Shaping a minibinder against an archaeal DUF2124 protein

A tryptophan presented its broad indole ring from a loop at the binding site of the target, a DUF2124 domain-containing protein from Archaea. A helical, 90-residue minibinder lay against it. Nothing was measured experimentally: all structures and binding effects were computational predictions.

Target sequence: MKPIETSEGIGGLLTAFRKLARGRKKITFIGCPGWCNPFAELLGYVLRDAGKEMVFIPNLRKELAAKVEMTEYGMQLGGKADPASDTIVLLGGLAMPKMEVDVNGLIRLIDEIADRHSDRQILGVCVGGVFQKAGWDKLIDFDYLVDADMKATTYGFK

Starting binder: SELLRRLFAMSAKELSEELQKVYDEGMAKEEESKKNGNKALSDYFDENQAYIVPLLKAILMRIAKAKPLSEDLIQLSSIIIQVVMVIQFQ

Computed backbone of the complex, before any changes:
Amino acid sequence: MKPIETSEGIGGLLTAFRKLARGRKKITFIGCPGWCNPFAELLGYVLRDAGKEMVFIPNLRKELAAKVEMTEYGMQLGGKADPASDTIVLLGGLAMPKMEVDVNGLIRLIDEIADRHSDRQILGVCVGGVFQKAGWDKLIDFDYLVDADMKATTYGFK
Amino acid sequence: SELLRRLFAMSAKELSEELQKVYDEGMAKEEESKKNGNKALSDYFDENQAYIVPLLKAILMRIAKAKPLSEDLIQLSSIIIQVVMVIQFQ
């Protein structure tokens, strides 16, 4: 894994994600239920005007795949949808220890739903290096990983 | 929903105050937990997820729509990152 861009805060995360998703046609977000929802909806909102089809899967429950669709409150989860897509976006909440998500099960799910085209992309979006801390950066074939962090400045008084 | 409508009507300052209040309440519970053992700040957040998730959505949408970010929204972005760190690592 090689750093290719630095960004700061949520604004930087959104800018990086929009660049990486440019040209992608259908996106399936996979994330933890509840806590990941507003982040998936935020990322979908960033892409709202690009004509993309977007779906969300809570954890490994492929049968619960739902549309990500525009409403008066931004993006929201709607009715059932086919999660097969050319782009998979993994949200960092999957890698929280308390979620106990089986990474091998996740890899199988990704293979099932990623388009059979050789041009599929696997993206990660997280905060605080949660994928790396879980070792998932070495287990999942990410094409790109966006990791937002707080920036700290140390001042010397000499 | 009525909660989401109310939260989306709030100013950036009001949203900041709501998030700070939730964080302060969680920290107070953590201090009491140290005296009695066992409850962490993330347990408090999980117990209040029905309020906190829509609150985060409202704040994140204000951040996404801003041109440019106000000082209040910059502070909110920082607090959200702290909340996420607690949820992820406690």

That tryptophan, target Trp35, was surrounded by binder Phe45, Gln49, Ile52, Val53, Leu56 and Ile87. The binder's third helix continued across target Pro38, Phe39 and Leu42, while its fourth reached target Val127. Each mutant was made from the template, the best design so far, and compared with it.

When p.Leu4Phe + p.Val53Ile + p.Met61Glu + p.Gln88Ala went into the starting binder, predicted affinity fell sharply. No reliable complex emerged, leaving only the old contacts as clues. Binder Gln88 had hydrogen-bonded to the backbone of target Val127, which alanine's side chain cannot do, and glutamate put a charge where Met61 had rested on target Tyr45. Either might have hurt.

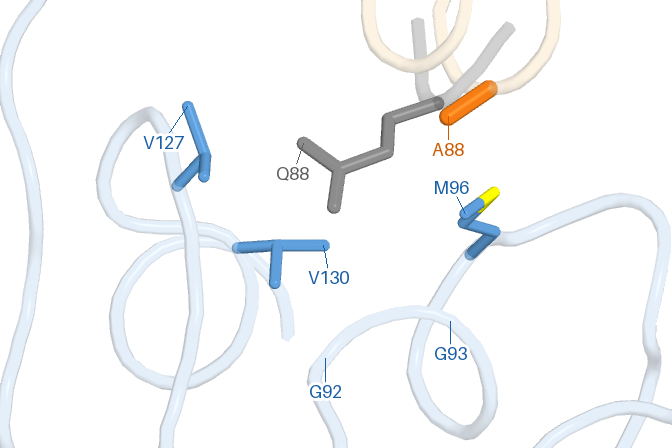
Substitution p.Gln88Ala near target Met96, Val127 and Val130, with the old side chain gray, the new one orange and target residues blue. In every panel, a dashed line is a polar contact in that particular model; some don't hold up in repeat predictions, and the text doesn't count them.

With p.Gln49Arg + p.Lys57Met + p.Ile87Val + p.Phe89His in place, the binder was predicted to underperform the template badly. Its position again could not be settled. Binder Lys57 had formed a salt bridge with target Glu41 and hydrogen bonds to the backbone of target Tyr73 and Met75. Methionine lacks the charged amino group that made them, a plausible contributor to the loss.

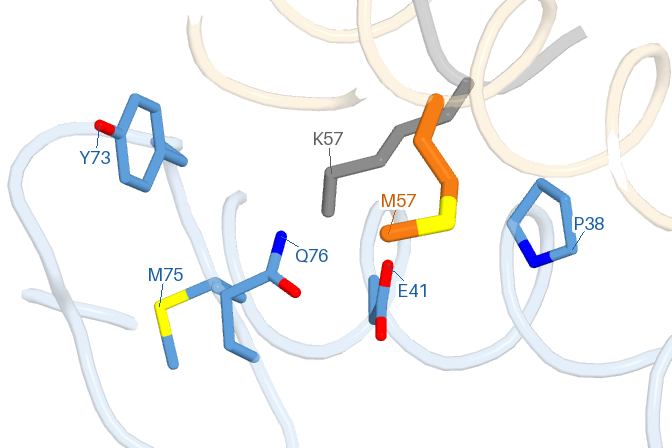
Substitution p.Lys57Met beside target Glu41, Tyr73 and Met75.

My read of the prediction for p.Gln49Glu + p.Gln82Lys was a probable gain in affinity, and this mutant became the template. Binder Glu49 stayed against target Trp35, while Lys82 leaned on target Met150, which glutamine had only grazed. Binder Ser42 gained a hydrogen bond to target Lys98, and Leu56 shifted from target Trp35 to Pro38. Hydrogen bonds to target Trp35 and Tyr73 were lost, however, so the contacts offered no simple explanation.

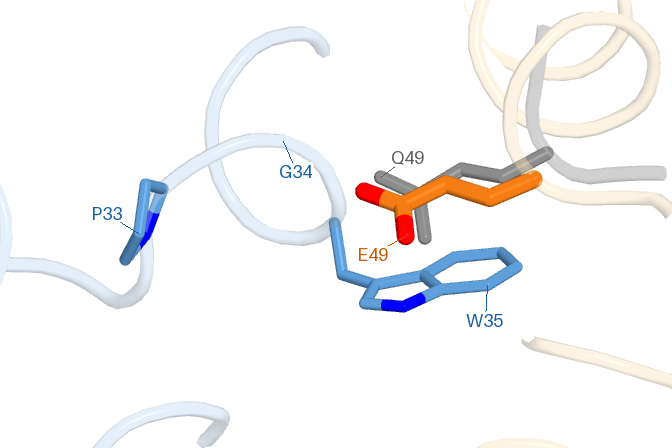
Substitution p.Gln49Glu beside target Pro33, Gly34 and Trp35.

Once p.Ala9Gly + p.Ile59Ala + p.Val84Thr + p.Phe89His was introduced, the modelled interaction strengthened, and all four substitutions were carried forward. Of these binder positions, only 84, in the fourth helix, consistently touched the target. Threonine, shaped much like valine, kept its contacts with target Phe39 and Val127. Binder Ser77 now hydrogen-bonded to the backbone of target Ile10, and Lys57 recovered its bond to target Tyr73. Subtle reseating may have helped, but no single substitution could be credited.

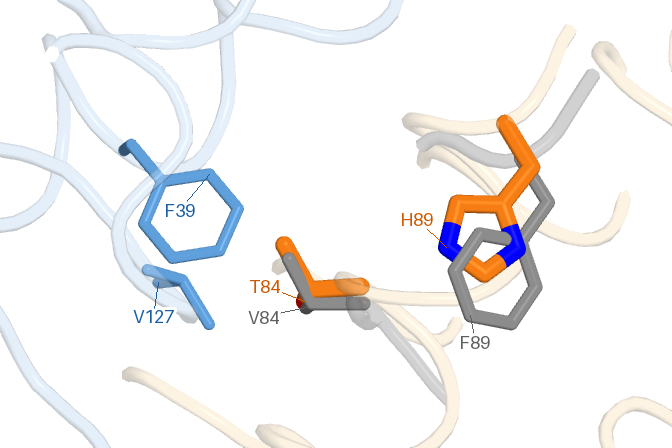
Substitutions p.Val84Thr and p.Phe89His, with target Phe39 and Val127.

Putting p.Glu49Leu + p.Lys57Gln + p.Met85His + p.Gln90Glu into the binder lowered predicted affinity steeply. Binder Gln57 traded the salt bridge with target Glu41 for a neutral hydrogen bond and lost both bonds to the target backbone, while Leu49 slipped off target Trp35. Binder His85 gained a hydrogen bond to target Asp149, and Glu90 a salt bridge to target Lys98, but these apparently did not compensate.

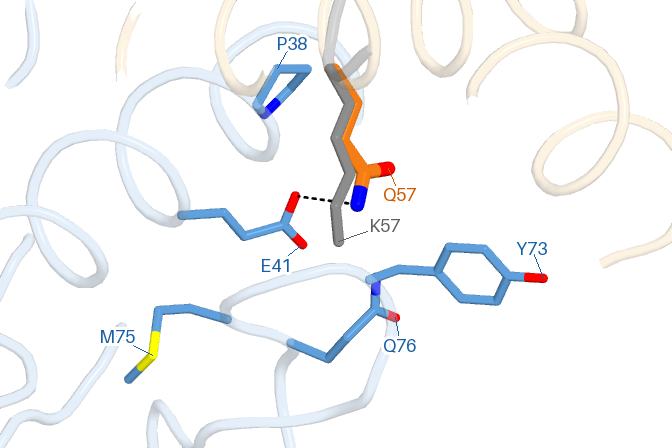
Substitution p.Lys57Gln among target Pro38, Glu41, Tyr73 and Met75.

With p.Ile52Val + p.Leu60Ile + p.Ile63Phe + p.Gln88Leu in place, the binder fell far behind the template in the prediction. Binder Leu60, in the third helix, had spanned target Ile10, Pro38, Phe39 and Leu42. Isoleucine, which branches nearer the backbone, no longer reached Ile10. Binder Leu88 kept its nonpolar contacts but could not hydrogen-bond to target Val127. Shape and polar pairing seemed to matter more than added hydrophobic bulk.

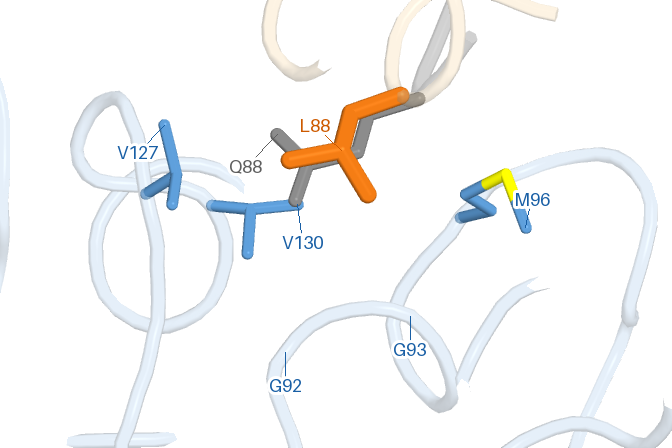
Substitution p.Gln88Leu beside target Met96, Val127 and Val130.

For p.Phe45Tyr + p.Lys57Arg + p.Leu60Ile + p.Ala64Met, I read the prediction as a large loss in affinity. Binder Arg57 preserved the salt bridge with target Glu41 but not the backbone hydrogen bonds, suggesting that charge alone did not replace lysine. Binder Ile60 again missed target Ile10. The longer Met64 reached target Leu14, Leu42 and Val46 without rescuing the mutant.

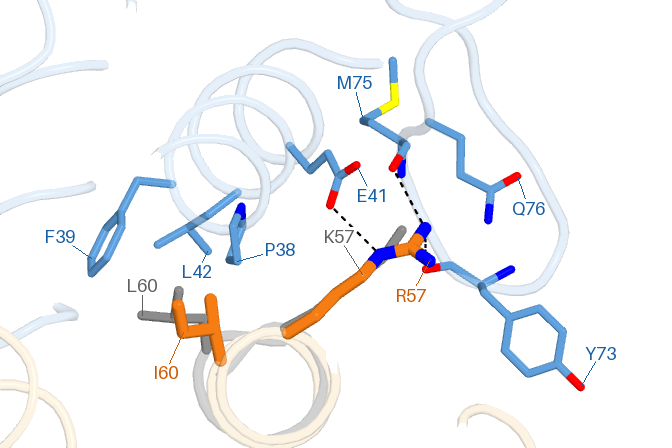
Substitutions p.Lys57Arg and p.Leu60Ile, with target Pro38, Phe39, Glu41 and Leu42.

Once p.Phe45Val + p.Met61Arg + p.Ile81Phe + p.Gln90Met was introduced, the computed interaction weakened greatly. Binder Arg61 left target Tyr45, and Met90, at the chain's end, lost glutamine's hydrogen bonds to target Lys98. Binder Leu4 and Phe8 also released target Tyr73. These losses perhaps outweighed the added reach of binder Phe81 to target Ala148.

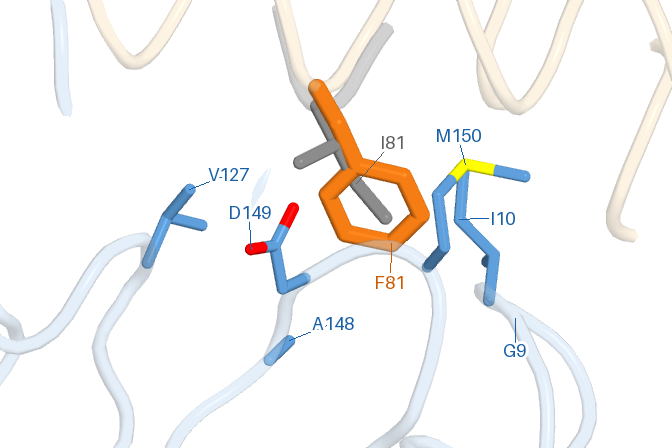
Substitution p.Ile81Phe among target Ile10, Val127, Ala148 and Asp149.

When p.Glu49Met + p.Leu60His went into the binder, predicted affinity fell. Binder Met49 touched target Gly34 as well as Trp35. Binder His60 hydrogen-bonded to the backbone of target Pro38 but lost target Ile10, and Thr84 left target Phe39. A polar ring probably suited this oily patch less well than leucine.

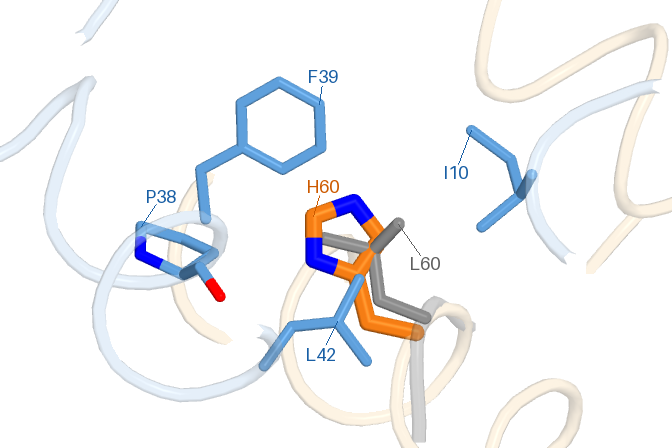
Substitution p.Leu60His among target Ile10, Pro38, Phe39 and Leu42.

With p.Phe8Ile + p.Ser42Gly + p.Lys65Ile + p.Ile87Leu in place, the binder was expected to underperform the template. Binder Ile65 and Leu87 retained their partners, target Tyr45 and Trp35. But Gly42 had no hydroxyl to offer target Lys98, and the smaller Ile8 lost target Tyr73. Binder Arg5 picked up that tyrosine, apparently without making good the losses.

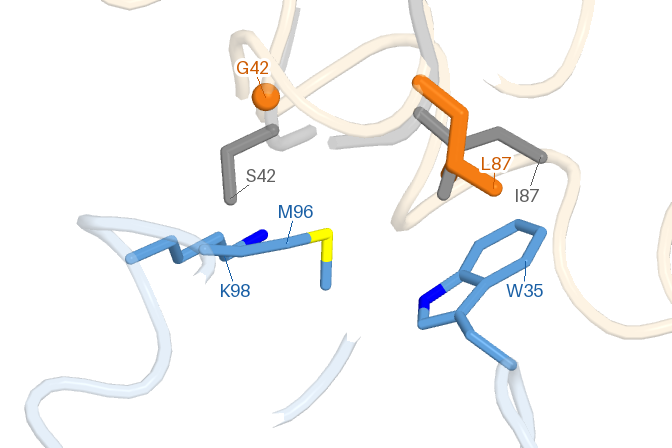
Substitutions p.Ile87Leu and p.Ser42Gly near target Trp35, Met96 and Lys98.

My reading of p.Arg5Tyr + p.Leu60Ile + p.Ile63Lys + p.Ala64Gly was a steep drop in predicted affinity. Binder Ile60 lost both target Ile10 and Pro38, Lys63 brought a charged side chain against target Ile10, and Gly64 gave up target Tyr45. Glycine also tends to loosen helices, so this stretch may have lost both fit and rigidity.

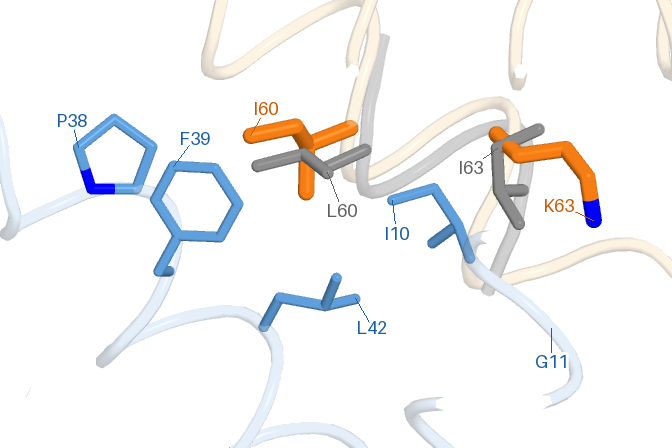
Substitutions p.Leu60Ile and p.Ile63Lys, with target Ile10, Pro38, Phe39 and Leu42.

Once p.Leu4Met + p.Val53Tyr was introduced, the modelled interaction became much weaker. Binder Val53 had nestled against target Gly34, Trp35 and Pro38. Tyrosine kept Pro38 but exchanged the other two for target Asn37, as though too large for the niche. Binder Met4 also lost target Tyr73, so the blame could not be divided.

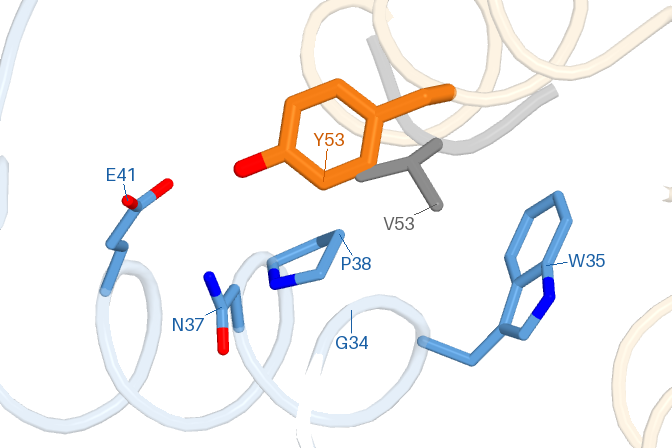
Substitution p.Val53Tyr near target Gly34, Trp35, Asn37 and Pro38.

Putting p.Glu49Met + p.Val53Ala + p.Leu56Pro + p.Ile87Leu into the binder cut predicted affinity drastically. No dependable binding arrangement was found. All four binder positions had touched target Trp35 or Pro38. Alanine would fill less of that space than valine, and proline, lacking a backbone amide hydrogen, could have kinked the third helix.

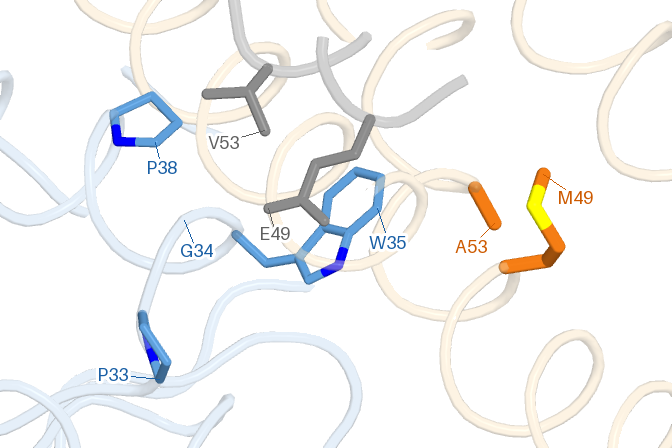
Substitutions p.Val53Ala and p.Glu49Met, laid onto the template's pose near target Gly34, Trp35 and Pro38.

With p.Val53Ala + p.Leu60Lys + p.Met61Ala + p.Ile87Arg in place, the binder was predicted to trail the template by a wide margin. Its placement was uncertain too. The alanines trimmed side chains that had covered target Trp35 and Tyr45, while Lys60 and Arg87 put charges at formerly nonpolar contacts, where shedding water would probably be costly.

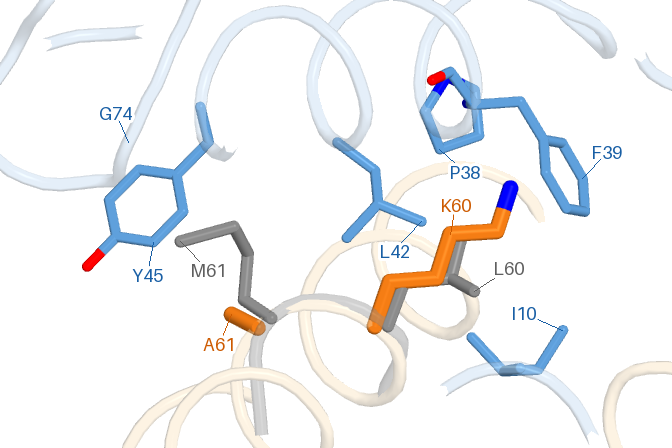
Substitutions p.Leu60Lys and p.Met61Ala, laid onto the template's pose near target Phe39, Leu42 and Tyr45.

I read the prediction for p.Met61Arg + p.Ser78Ala as a probable loss in affinity. Binder Ala78 kept serine's contact with target Met150. Binder Arg61, however, again abandoned target Tyr45, and Leu4, Phe8 and Lys57 lost contacts with target Tyr73. Methionine's uncharged, flexible chain seemed the better fit near these tyrosines.

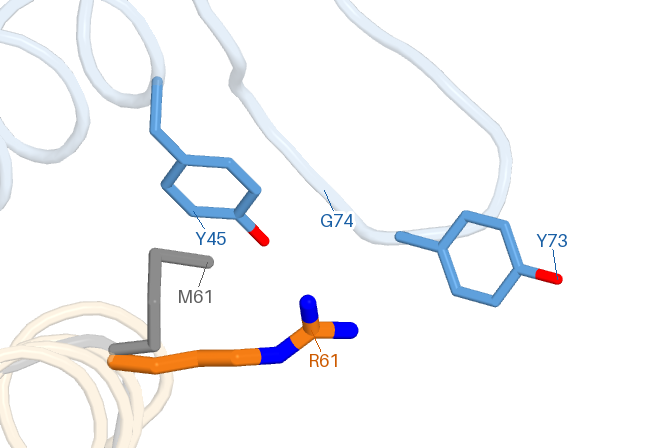
Substitution p.Met61Arg near target Tyr45, Tyr73 and Gly74.

The best design overall carried p.Ala9Gly + p.Gln49Glu + p.Ile59Ala + p.Gln82Lys + p.Val84Thr + p.Phe89His. It had a confidently modelled interface and was predicted to bind far better than the starting binder.

Final binder: SELLRRLFGMSAKELSEELQKVYDEGMAKEEESKKNGNKALSDYFDENEAYIVPLLKAALMRIAKAKPLSEDLIQLSSIIIKVTMVIQHQ

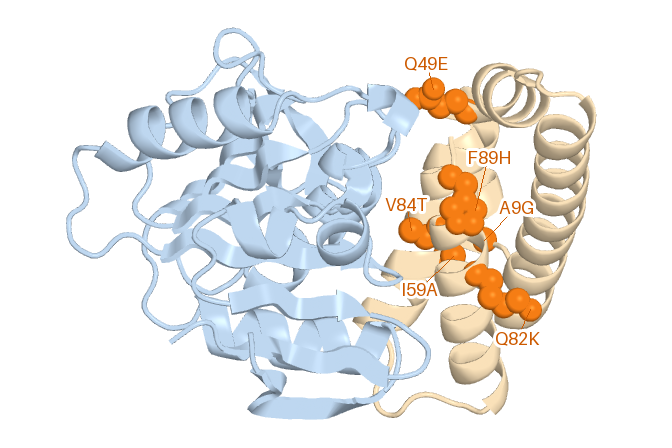
The whole final complex, with the target pale blue, the binder pale orange and side chains differing from the start as orange spheres.

Because substitutions always came in groups, the lessons for single positions remained inferences. The predictions favored closely fitted nonpolar side chains: binder Phe45, Ile52, Val53 and Ile87 around target Trp35, and Leu60 across target Ile10, Pro38, Phe39 and Leu42. Binder Met61 covered target Tyr45, Leu4 and Phe8 covered target Tyr73, and Ile81 and the compact Thr84 met target Val127.

They also favored precise polar partners: binder Lys57 for target Glu41 and the nearby backbone, Gln88 for the backbone of target Val127, Ser77 for that of target Ile10, and Ser42, Asp46 and Gln90 for target Lys98. What they suggested avoiding was replacement of Lys57, Leu60 or Gln88, even by similar residues, along with resizing position 53, placing charge at position 61, and putting proline or glycine into the binding face of the third helix.